Student: The target is Elongation factor EFG domain-containing protein from Candidatus Acetothermia bacterium, possibly a single domain of it: MGFREACRQAGMQLLEPLMSVEVTAPEEYTGPITGSLCGKRGRIQGMDARGGSTVLQAFVPLAEMFGYASELRSLTSGRGAFTMHFEHYQAVPFALAEEIVARLREKP

The starting minibinder is: SNIPLVFRFEIPNGIVMLGISADGRSFRIAYFKRKKDGSMDETLHRTTDVEEALRILREFLAQ

Tutor: All structures and binding effects here are predicted by computer, not measured in a laboratory.

Student: What do S1→E and E42→K do to the binder?

Tutor: Predicted affinity is much lower. Binder S1 only grazes target R103, but E42, on the fourth strand, hydrogen-bonds to the backbone of target G67, Y68 and A69. Lysine cannot accept such bonds, a likely cause, though the variant has no reliable pose to check.

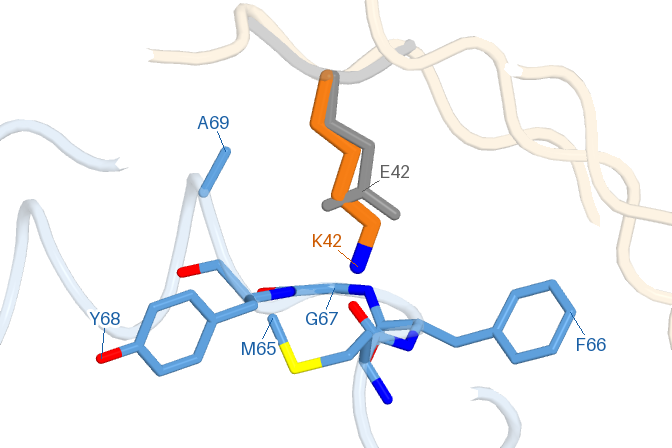
E42→K overlaid on the earlier pose near target G67, Y68 and A69, with the old side chain gray, the new orange and target residues blue. In every panel, a dashed line is a polar contact in that particular model; a bond that most other predictions lack is treated as absent in the text.

Student: And F7→H, on the first strand?

Tutor: Predicted binding is improved, and this becomes the working design. Neither side chain keeps contact with the target, so the interface does not explain the gain.

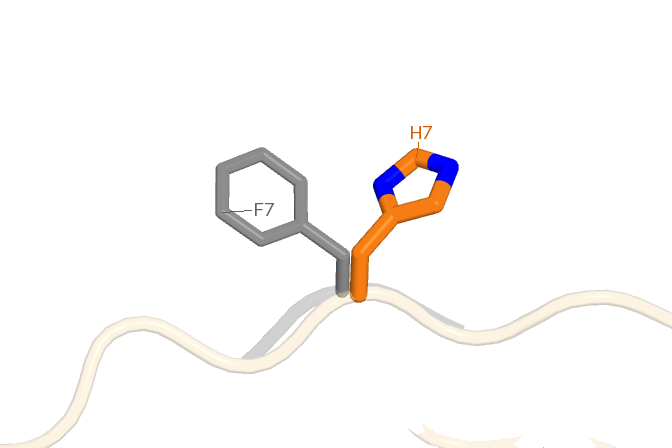
F7→H, with no target residue close enough to draw.

Student: What about M40→V with E42→R?

Tutor: That is a far poorer predicted binder, with no dependable pose. Binder M40 pairs its backbone with target F82 and rests against F82, T83 and M84. Valine shortens that reach, while arginine, like lysine, cannot replace E42's hydrogen bonds. Either could be responsible.

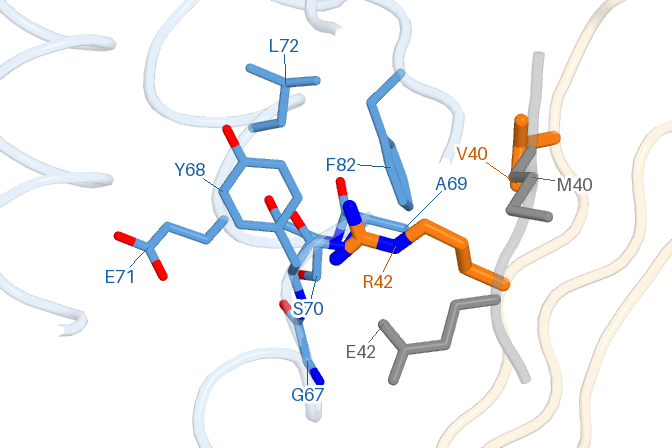
M40→V and E42→R overlaid on the earlier pose, near target G67, Y68, A69 and F82.

Student: I3→L and R28→F?

Tutor: Predicted binding is sharply reduced. Binder I3, in a loop, lies against target L96, E99 and I100, and R28, on the third strand, against target F66. The variant cannot be placed with confidence, so the cause is unclear.

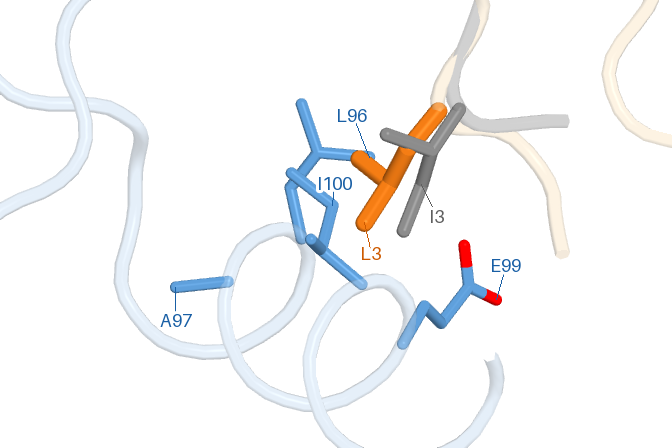
I3→L overlaid on the earlier pose, beside target L96, E99 and I100.

Student: Suppose we take P4→A with R28→K.

Tutor: This is predicted to bind more tightly, and both changes are kept. Binder P4 only brushes target A63, whereas A4 meets target I100, and K28 stays on target F66. Binder V6 gains target P17, while I3 leaves L96, E99 and I100. Removing proline may let the first strand settle differently, but neither change is isolated.

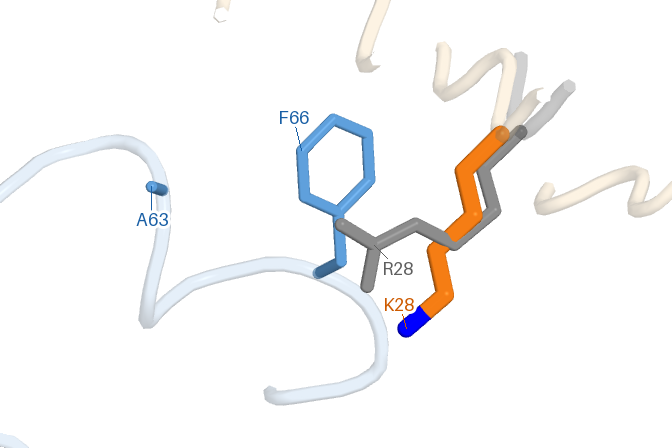
R28→K beside target A63 and F66.

Student: How do R8→A and S39→T fare?

Tutor: Predicted affinity is lower. On the first strand, binder R8 spans target M19, L62 and F86, but alanine reaches only L62. Binder T39 sits closer against target A81 than serine does, yet the pose shifts and contacts with target P17 and R103 disappear. Position 8 probably needs a longer side chain.

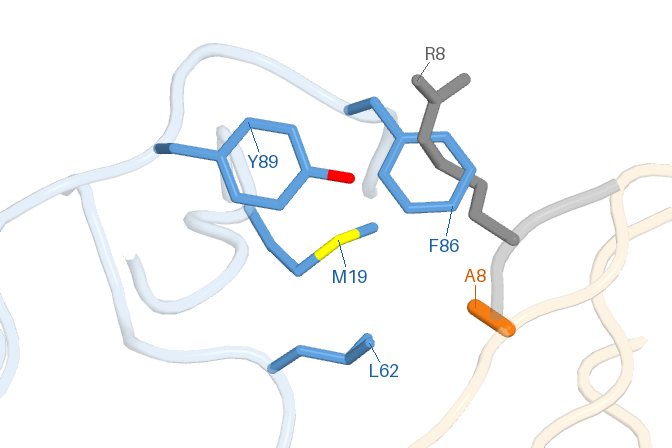
R8→A among target M19, L62, F86 and Y89.

Student: What does I3→V do?

Tutor: It leaves predicted binding essentially unchanged and is not adopted. Binder I3 now rests on target F66, and valine touches both F66 and A63. Either branched side chain seems adequate.

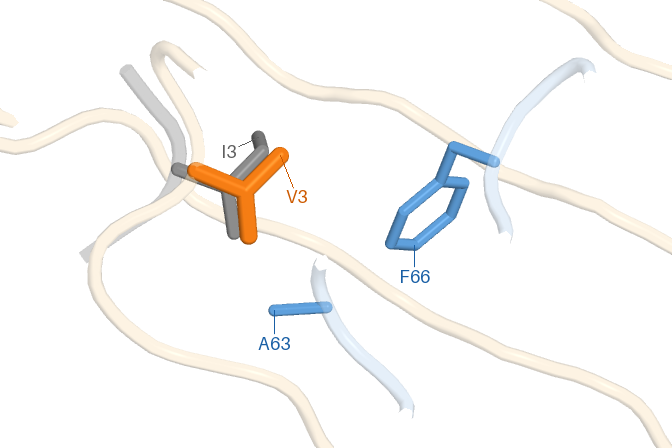
I3→V beside target A63 and F66.

Student: And M40→L?

Tutor: The variant is predicted to bind more weakly. Leucine keeps the backbone bond and the packing on target F82, T83 and M84, but binder F32 loses target M65. Flexible, unbranched methionine may fit this patch better.

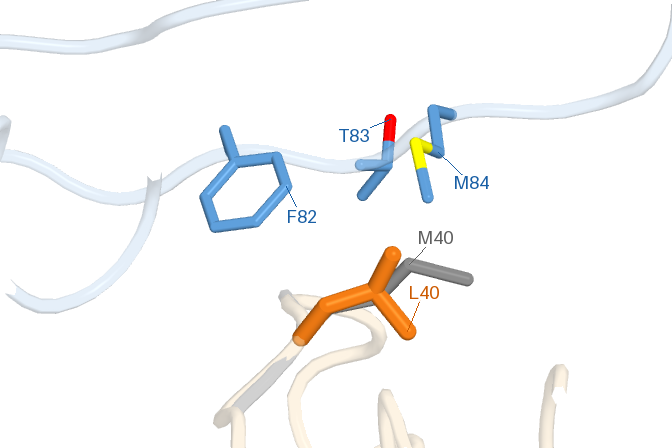
M40→L against target F82, T83 and M84.

Student: What about its neighbour, S39→R?

Tutor: Predicted binding is reduced. Binder S39 skims target A81 and F82, while arginine lies against A81. That added packing brings no benefit, and the contacts do not explain the loss.

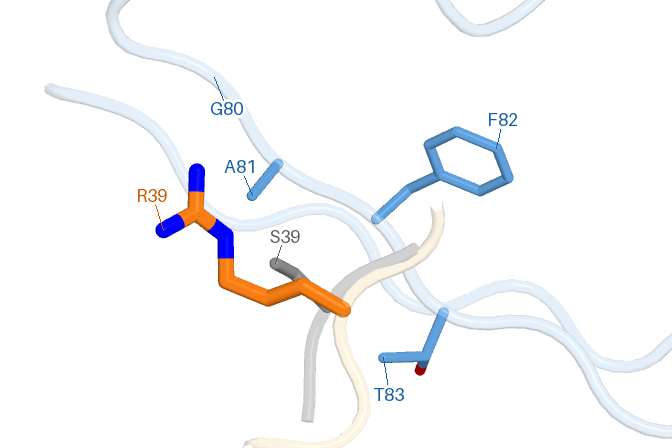
S39→R near target A81 and F82.

Student: I29→Q, on the third strand?

Tutor: Predicted affinity falls a long way. Binder I29 hardly reaches target F66, and glutamine makes no lasting contact. Since positions 28 and 30 face the target, 29 probably faces the binder's core, where a polar group could unsettle the fold.

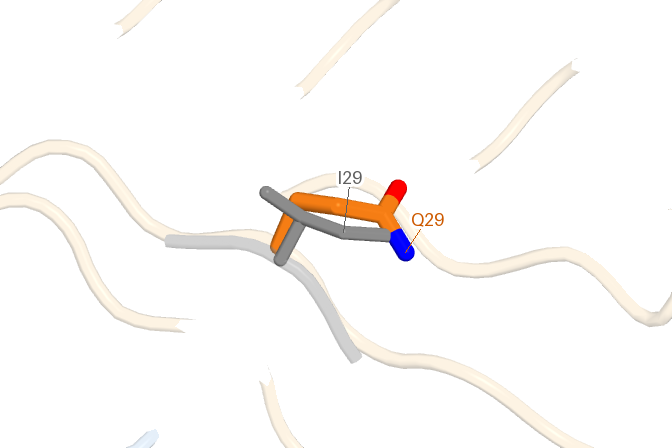
I29→Q, with no target residue close enough to draw.

Student: How about V6→A with R8→L?

Tutor: The pair gives a better predicted binder and joins the working design. Binder A6 still meets target L62, A63 and F66 but gives up P17, which L8 takes over alongside M19, L62 and F86. Contact with target M65 passes from binder F32 to M17, and binder R25 nears the like-charged target K107. Leucine plausibly suits the nonpolar patch better than arginine, though the changes share the credit.

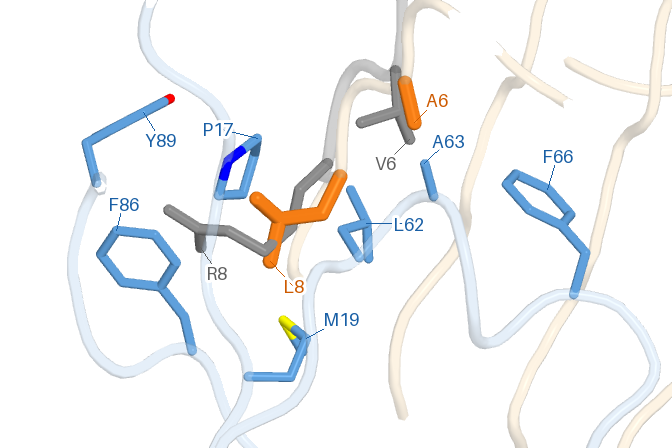
V6→A and R8→L near target P17, M19, L62, A63, F66 and F86.

Student: L18→F and G19→W, on the second strand?

Tutor: Together they lower predicted affinity. Binder L18 and G19 only graze target F66, and the rings add little: F18 makes no stable contact, and W19 just brushes target A63. Binder I3 moves from target A63 and F66 to E99 and I100, and A4 loses I100, so the bulk may displace that end of the binder.

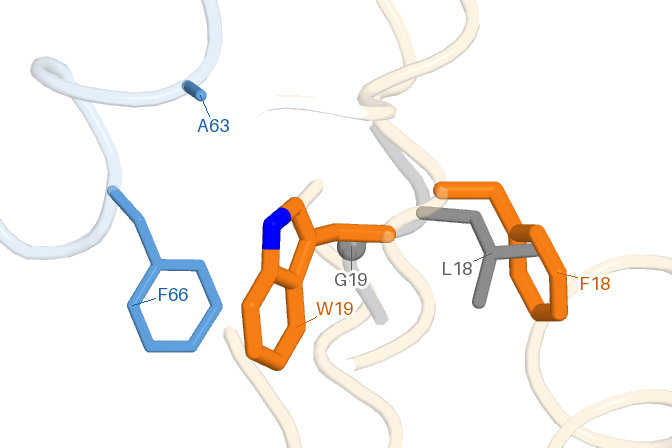
L18→F and G19→W near target A63 and F66.

Student: What happens with A6→V and K28→D?

Tutor: Predicted binding is greatly reduced. Both binder positions keep their partners, although binder I3 loses target A63. Valine works at 6 in earlier designs, so I suspect aspartate, which is short and charged where lysine lays a long carbon chain on target F66. The pairing leaves that unproven.

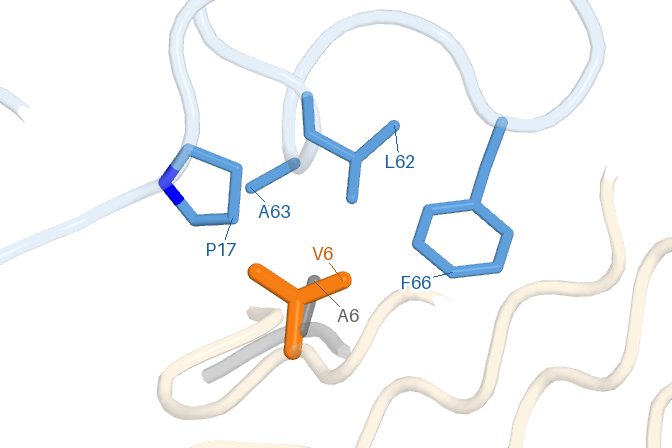
A6→V near target P17, L62, A63 and F66.

Student: And I3→W with R25→G?

Tutor: This is predicted to bind far more weakly. Binder W3 leaves target A63 and F66 and scarcely touches I100, which binder A4 also loses. Glycine removes the like charge near target K107 but may loosen its loop. Tryptophan looks too large here, though either change could contribute.

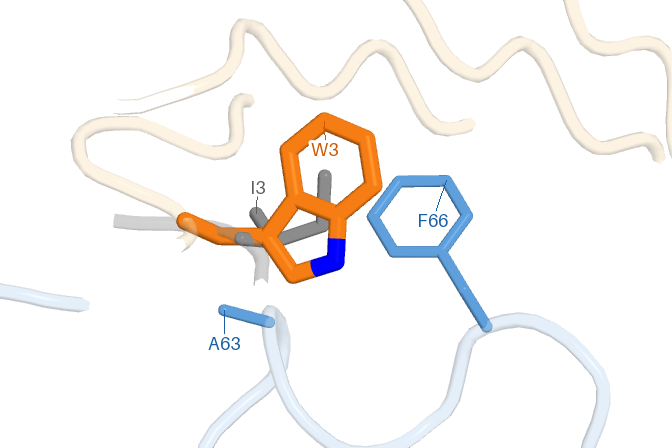
I3→W near target A63 and F66.

Student: What of I15→L and M17→A?

Tutor: Predicted affinity is higher, and both are carried forward. On the second strand, binder L15 keeps target M84, while A17 keeps L62 and F66 but drops M65. Binder A22 moves from target R103 to E99, D23 meets R103, and R25 is no longer near target K107. A smaller residue at 17 may let the sheet reseat, but the effects cannot be separated.

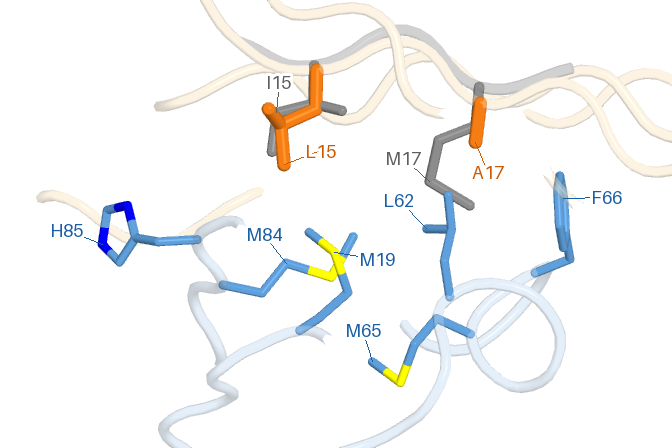
I15→L and M17→A near target L62, M65, F66 and M84.

Student: And A6→M with G38→V?

Tutor: That makes a poorer predicted binder. Binder M6 keeps target L62 and A63 but loses F66, and binder D23 loses target R103. Binder V38 preserves glycine's backbone bond to target T83. Methionine may be too long, or valine may strain the backbone.

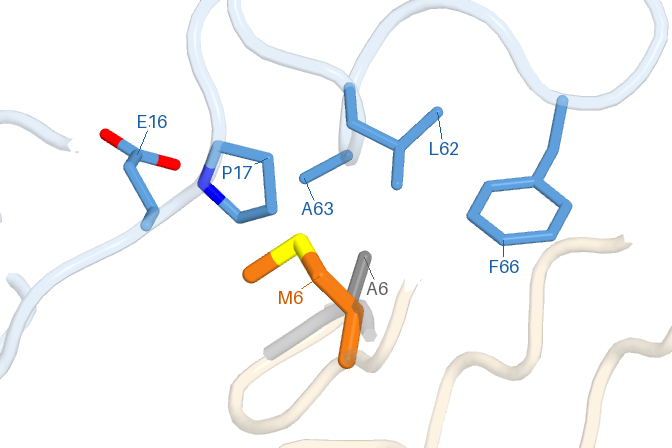
A6→M near target P17, L62, A63 and F66.

Student: Which design is best overall?

Tutor: The working design with F7→H, P4→A, R28→K, V6→A, R8→L, I15→L and M17→A. It is predicted to bind much more tightly than the start, with a confidently modelled interface: SNIALAHLFEIPNGLVALGISADGRSFKIAYFKRKKDGSMDETLHRTTDVEEALRILREFLAQ

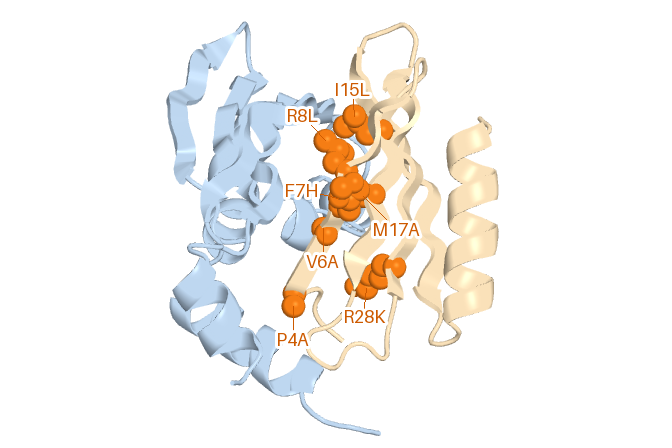
The final complex, target pale blue and binder pale orange, with side chains that differ from the start as orange spheres.

Student: So what does this target want?

Tutor: The predictions favor a largely nonpolar sheet laid over target L62, A63 and F66, with small residues at binder 6, 17 and 30, isoleucine or valine at 3, and lysine at 28. Binder L8 covers target P17, M19, L62 and F86, while L15, F32 and M40 gather around target M84. Binder A4 meets target I100, and D23 meets R103.

They also favor keeping the hydrogen bonds: binder G38 and M40 through their backbones to target T83 and F82, and binder E42 to the backbone of target G67 to A69.

In the binder, avoid leucine at 40, arginine at 39 and glutamine at 29. Judging only from paired changes, also be wary of positive charge at 42, aspartate at 28, alanine at 8, methionine at 6 and large rings at 3, 18 or 19.